Interviewer: How does an antibody grip a site made mostly of strands, where acidic side chains mingle with basic ones and hydrophobic patches? Our target is a DUF4926 domain-containing protein from Methylobacteriaceae.

The target sequence is MPGLFGTVSLRSDHTAWDGERVPAGASGTVVEILKDGEAYVVDIAEPFDTVATVRATELDVVVDNG

The starting Fv, numbered sequentially along each chain, is VH: EVQLVESGGGLVQPGGSLRLSCAASGFELSKYNTHWVRQAPGKGLEWVSAIAKVRSKIYYADSVKGRFTISRDNSKNTLYLQMNSLRAEDTAVYYCARRDLPSSRKDVYKDVWGQGTLVTVSS VL: DIQMTQSPSSLSASVGDRVTITCQASQDVEDKLNWYQQKPGKAPKLLIYDADNLHTGVPSRFSGSGSGTDFTFTISSLQPEDIATYYCQQTLVMRKTFGQGTKVEIK

The two are predicted to dock like this:
Amino acid sequence: MPGLFGTVSLRSDHTAWDGERVPAGASGTVVEILKDGEAYVVDIAEPFDTVATVRATELDVVVDNG
Amino acid sequence: EVQLVESGGGLVQPGGSLRLSCAASGFELSKYNTHWVRQAPGKGLEWVSAIAKVRSKIYYADSVKGRFTISRDNSKNTLYLQMNSLRAEDTAVYYCARRDLPSSRKDVYKDVWGQGTLVTVSS
Amino acid sequence: DIQMTQSPSSLSASVGDRVTITCQASQDVEDKLNWYQQKPGKAPKLLIYDADNLHTGVPSRFSGSGSGTDFTFTISSLQPEDIATYYCQQTLVMRKTFGQGTKVEIK
């Protein structure tokens, strides 16, 4: 599972803190780890700026295929 | 001891302004999502506004948007609510509150509320 | 905004009775629903968080259930000290809206 400041993407649609719907595949940075890694606060940059709390089972760690 | 203390309430005429303060002790306000909640006399609780710990993002209830401004001064560890263009329906006890987002599975939710400050908008 | 509709607005019951209060959200809030107790002149006190988790120090006669849009709060055996107004609150989003409240009295 990702560490603090790791890059992640969402496996499914989520409702963000502002009530906006964030689609699967959205990506961002982990800014807080909750319940010993059961959930994460993600500062989302793509497709748009927002913040969501996402369960660990709903995240993928972004792998650099460089 | 974790504590929130509101101040700045009072009597004001319609169209007037007041600034409420919420002084925090025992924790850093910037590390928590913090909220204003109000309760008109004899009525229910109404969420008013919040400032988030991430990007200091700001949120308002539709009933106050454009008239109220939430802010936080981290150096004074104090949350503010600037209330302009006050109306009779803004008469309420105003509470500040924070919600504790647990970092450990063993932690429970903790809400911290102040005791409230009364705002009366009356001619 | 996510609107929270709470029922009933008031009720009277006898000591020892089972009391049930319902809360309906205008859209899916998952399990992100809290229940508060408020006594006159006091700030609200958290009883149940995330639909069914008992907050620390809260007696086991209090319980919550539900998910999505329909939630239930129960006092299994009403006690005199439970006279209060009870509020549900959705916590899915930052705009954390409350139900209208339910005043519980002893008859």

Designer: It has to match charge and shape together. All the structures and binding effects here are computed, not measured.

Interviewer: Take heavy-chain R55Q+L101T+S104D. In CDR-H2, R55 salt-bridges target D43. In CDR-H3, L101 rests against target L34, and S104 grazes target K35 and D36.

Designer: This variant scores below the starting design, which remains the baseline. No reliable pose emerges. Removing a positive charge and adding a negative one may suit this acidic surface poorly, but the three effects are inseparable.

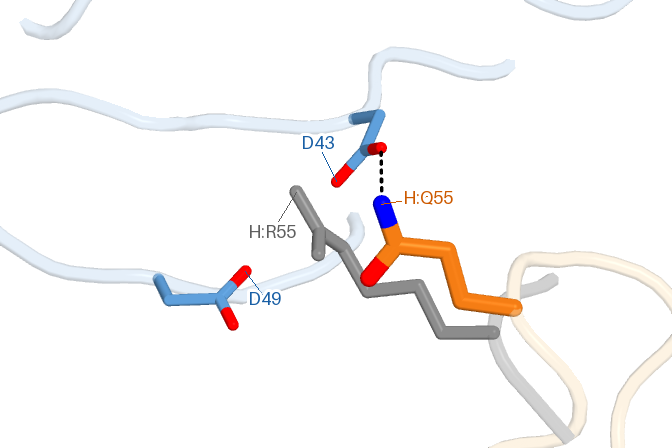
Heavy-chain R55Q near target D43 and D49, with the old side chain gray, the new one orange and target residues blue. The close-ups each come from a single predicted structure, whose polar contacts are dashed; the text follows the consensus of the predictions, so the two can differ.

Interviewer: What about light-chain K32D+V93T? K32, in CDR-L1, sits near the similarly charged target R55, while V93, in CDR-L3, touches target G19.

Designer: Predicted affinity rises, making this the baseline. D32 forms a salt bridge with target K35, as does light-chain D50, and T93 meets target W17. Trading repulsion for attraction plausibly helps, though neither substitution is tested alone.

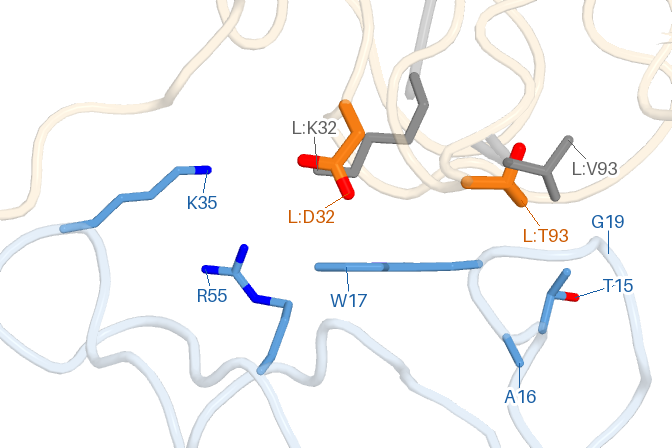
Light-chain K32D+V93T with target W17, G19, K35 and R55.

Interviewer: Consider heavy-chain Y59Q with light-chain T93F. Both original residues touch target W17, and Y59, in CDR-H2, also contacts target D18.

Designer: Predicted affinity falls sharply. The placement is too uncertain to read contacts from, but changing two neighbors of the tryptophan may disrupt the fit around it.

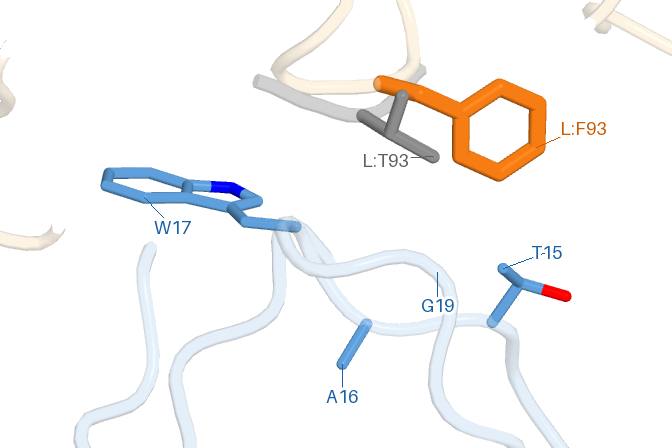
Light-chain T93F near target T15, W17 and G19.

Interviewer: And heavy-chain K57R? That CDR-H2 lysine lies against target V51.

Designer: It is computed to be favorable and is carried forward. Arginine keeps that contact, adds target T50, and salt-bridges target D43 and D49. Its broad guanidinium group probably spans the two carboxylates more easily.

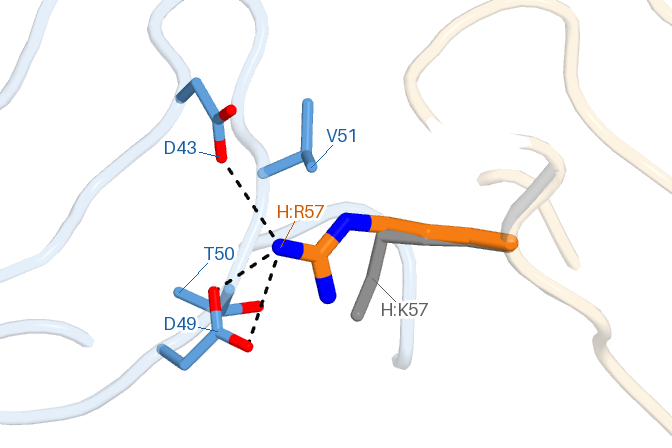
Heavy-chain K57R with target D43, D49, T50 and V51.

Interviewer: Heavy-chain Y59F removes the hydroxyl from the ring touching target W17 and D18. What happens?

Designer: Predicted affinity decreases. Phenylalanine keeps both contacts, although light-chain D31 loses its salt bridge to target K35. The hydroxyl seems to matter, but the local contacts don't show why.

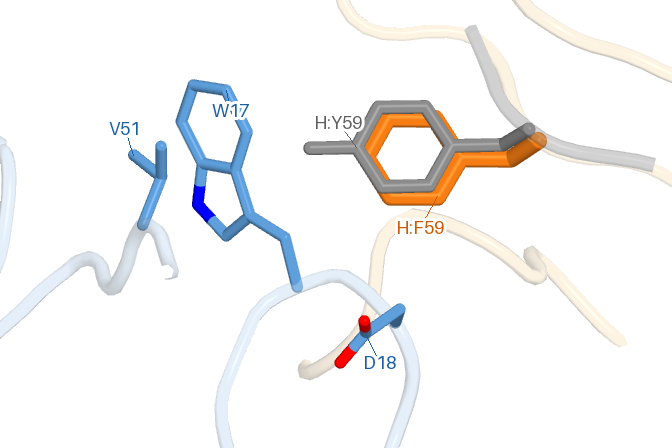
Heavy-chain Y59F beside target W17 and D18.

Interviewer: How about heavy-chain L101I with light-chain T93Q, where the current residues contact target L34 and W17, respectively?

Designer: The pair scores far below the baseline. I101 still touches target L34, while Q93 lies against target T15 instead of W17. Losing the tryptophan contact may hurt, as may isoleucine's different branching.

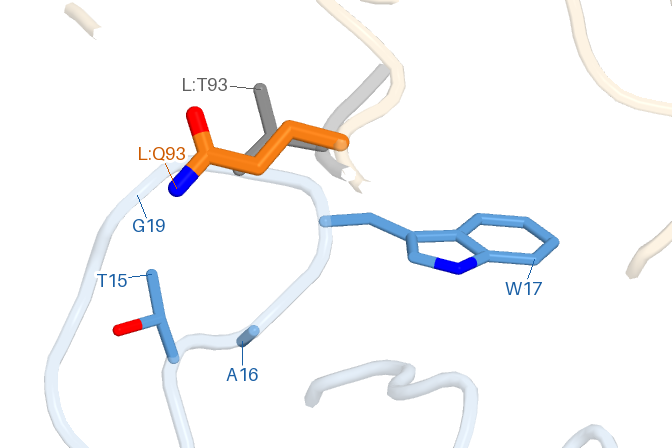
Light-chain T93Q near target T15 and W17.

Interviewer: Now heavy-chain S103L with light-chain L92Y+R95L. S103 makes backbone hydrogen bonds with target K35 and D36. In CDR-L3, L92 skims target T15 and W17, and R95 touches target D18.

Designer: Predicted affinity increases, and all three join the baseline. L103 preserves the backbone bonds, L95 retains the contact with target D18, and Y92 also brushes target H14 and T53. Heavy-chain L101 and P102 gain packing against target E32 and K35, respectively. A snugger fit may explain it, with no single substitution clearly responsible.

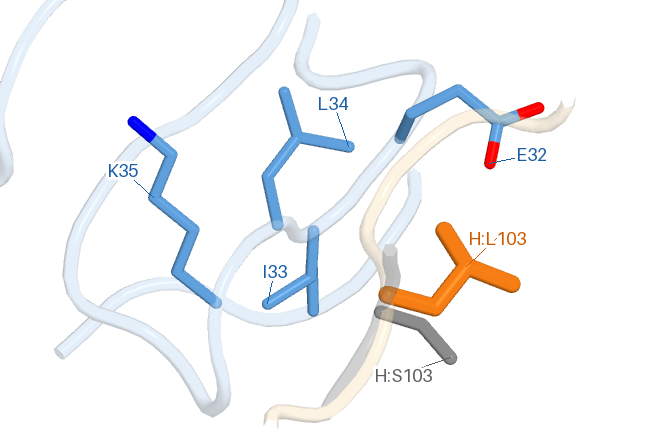
Heavy-chain S103L alongside target E32, I33, L34 and K35.

Interviewer: What of light-chain M94F+L95W? M94 packs against target W17 and hydrogen-bonds to it, backbone to backbone. L95 touches target D18.

Designer: That is computed to be strongly unfavorable. F94 still touches target W17 but lacks the backbone bond, and W95 shifts to target T15, W17 and G19. Light-chain Q27 also loses a hydrogen bond to target T15. The bulky rings probably push CDR-L3 out of register.

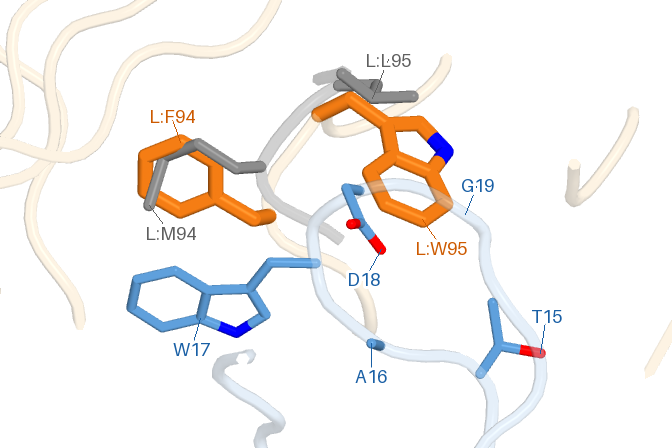
Light-chain M94F+L95W with target T15, W17, D18 and G19.

Interviewer: Take light-chain D32E+Y92W+L95F. D32 pairs with target K35, Y92 lightly touches target H14, T15, W17 and T53, and L95 meets target D18.

Designer: Predicted affinity falls steeply. Yet E32 keeps the salt bridge, W92 packs against target T53, and F95 stays on target D18. Each side chain grows, so crowding is possible, but these contacts don't explain the drop.

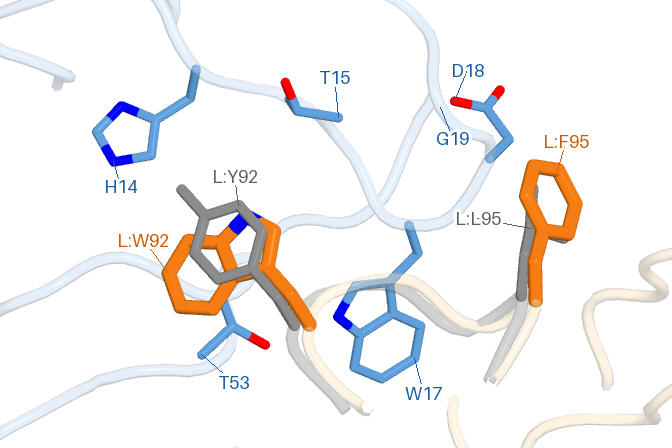
Light-chain Y92W+L95F near target W17, D18 and T53.

Interviewer: And light-chain E30Y? This CDR-L1 glutamate lies against target R55 and salt-bridges it.

Designer: The variant scores above the baseline and replaces it. Tyrosine gives up the salt bridge but keeps the packing, perhaps through a cation–π interaction. Light-chain Y92 now also settles against target T53 and hydrogen-bonds to its backbone, which may contribute.

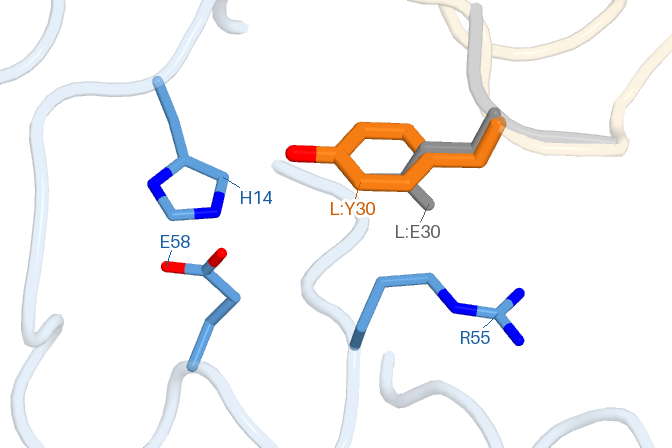
Light-chain E30Y with target H14, R55 and E58.

Interviewer: Consider heavy-chain Y59L with light-chain L95I. Both current residues contact target D18, and Y59 also touches target W17.

Designer: Predicted affinity decreases greatly. Both replacements still reach target D18, but L59 misses target W17, and heavy-chain R57 loses both salt bridges. The tyrosine may help organize this region, though L95I could share the cost.

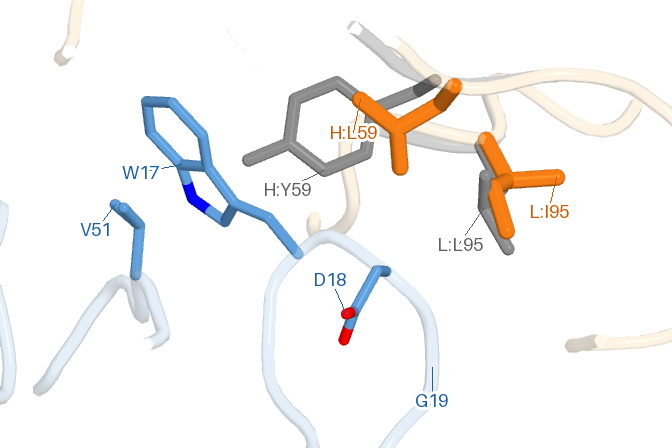
Heavy-chain Y59L and light-chain L95I near target W17 and D18.

Interviewer: What about light-chain Y92S, replacing the tyrosine that packs against target T53 and bonds to its backbone?

Designer: It is computed to be unfavorable. Serine loses both interactions and merely grazes target W17. It has a hydroxyl too, but is presumably too short to reach that strand.

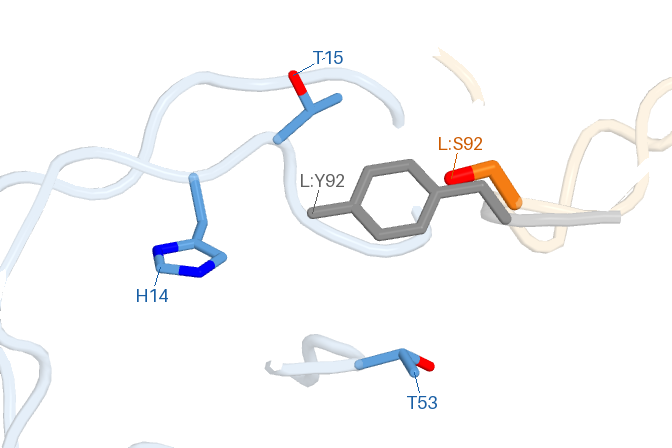
Light-chain Y92S with target H14, T15 and T53.

Interviewer: And heavy-chain L103V, where leucine makes backbone hydrogen bonds with target K35 and D36?

Designer: Predicted affinity is essentially unchanged, so leucine stays. Valine makes the same bonds, as serine does, suggesting that this position works mainly through its backbone.

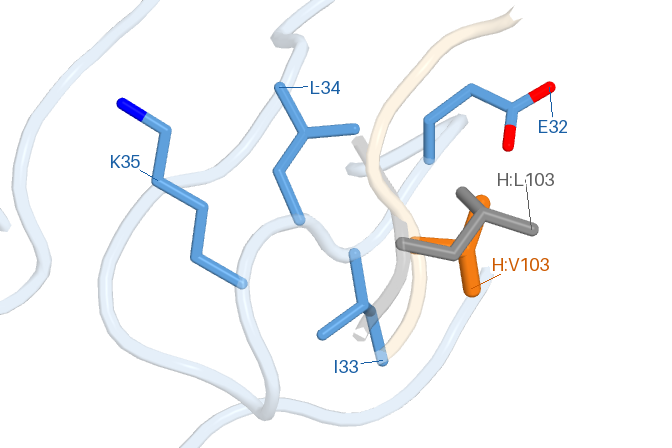
Heavy-chain L103V alongside target L34 and K35.

Interviewer: Heavy-chain Y59H swaps the ring against target W17 and D18 for a smaller, polar one. How does it fare?

Designer: It scores far below the baseline. Histidine keeps both contacts, and heavy-chain A52 gains one with target W17, so the contacts offer no explanation. Taken with phenylalanine, it suggests that tyrosine's size and hydroxyl both matter.

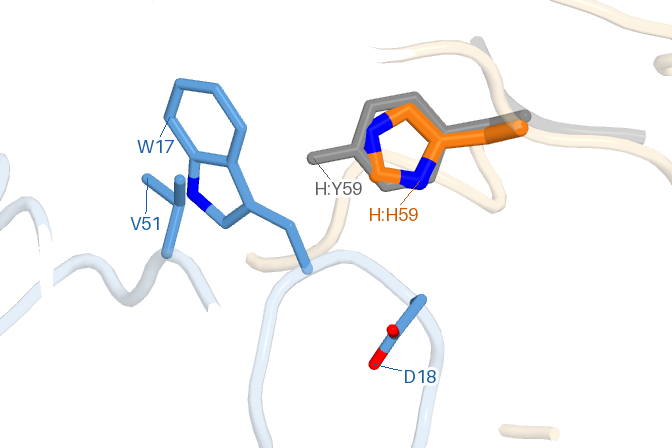
Heavy-chain Y59H beside target W17 and D18.

Interviewer: Consider heavy-chain R57K+P102A. R57 bridges target D43 and D49 and touches target T50 and V51. P102 packs against target K35 and shares a backbone hydrogen bond with it.

Designer: This scores about level with the baseline, which stays. Lysine retains only target V51, and alanine only the backbone bond, while heavy-chain V54 gains contacts with target D43 and V51. Those gains or P102A may compensate, so arginine's advantage could depend on its surroundings.

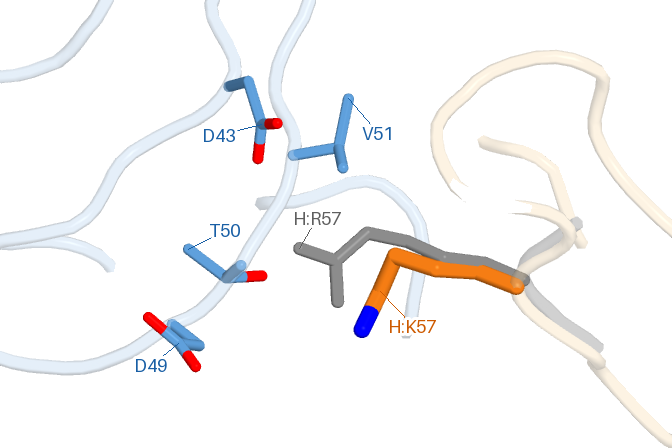
Heavy-chain R57K with target D43, D49, T50 and V51.

Interviewer: Which design comes out best overall?

Designer: The one combining heavy-chain K57R+S103L with light-chain E30Y+K32D+L92Y+V93T+R95L. It scores far above the start, with a confidently modelled interface.

Its sequence is VH: EVQLVESGGGLVQPGGSLRLSCAASGFELSKYNTHWVRQAPGKGLEWVSAIAKVRSRIYYADSVKGRFTISRDNSKNTLYLQMNSLRAEDTAVYYCARRDLPLSRKDVYKDVWGQGTLVTVSS VL: DIQMTQSPSSLSASVGDRVTITCQASQDVYDDLNWYQQKPGKAPKLLIYDADNLHTGVPSRFSGSGSGTDFTFTISSLQPEDIATYYCQQTYTMLKTFGQGTKVEIK

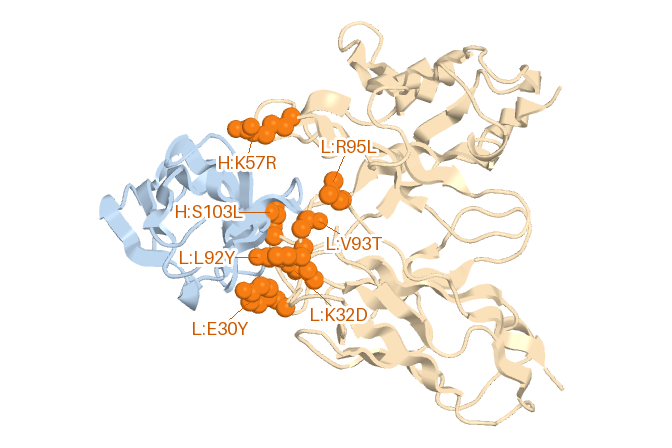
The final complex, with the target pale blue, the binder pale orange and side chains that differ from the start as orange spheres.

Interviewer: So what does this target want from a binder?

Designer: The predictions favor locally matched charges. Heavy-chain K53, R55, R57 and R105 face the target's acidic E32, D43, D49 and E38, while light-chain D31 and D32 meet target K35.

They favor tyrosine at three places: heavy-chain 59 against target W17 and D18, light-chain 30 against target R55, and light-chain 92 against target T53. Backbone hydrogen bonds also carry the interface, from heavy-chain 102 and 103 to target K35 and D36, and from light-chain M94 to target W17. Leucine and valine serve equally at heavy-chain 103.

The predictions argue against replacing heavy-chain Y59 or shrinking light-chain Y92 to serine. They also favor keeping light-chain T93, M94 and L95 and avoiding aromatic bulk there, although that evidence comes only from combined substitutions.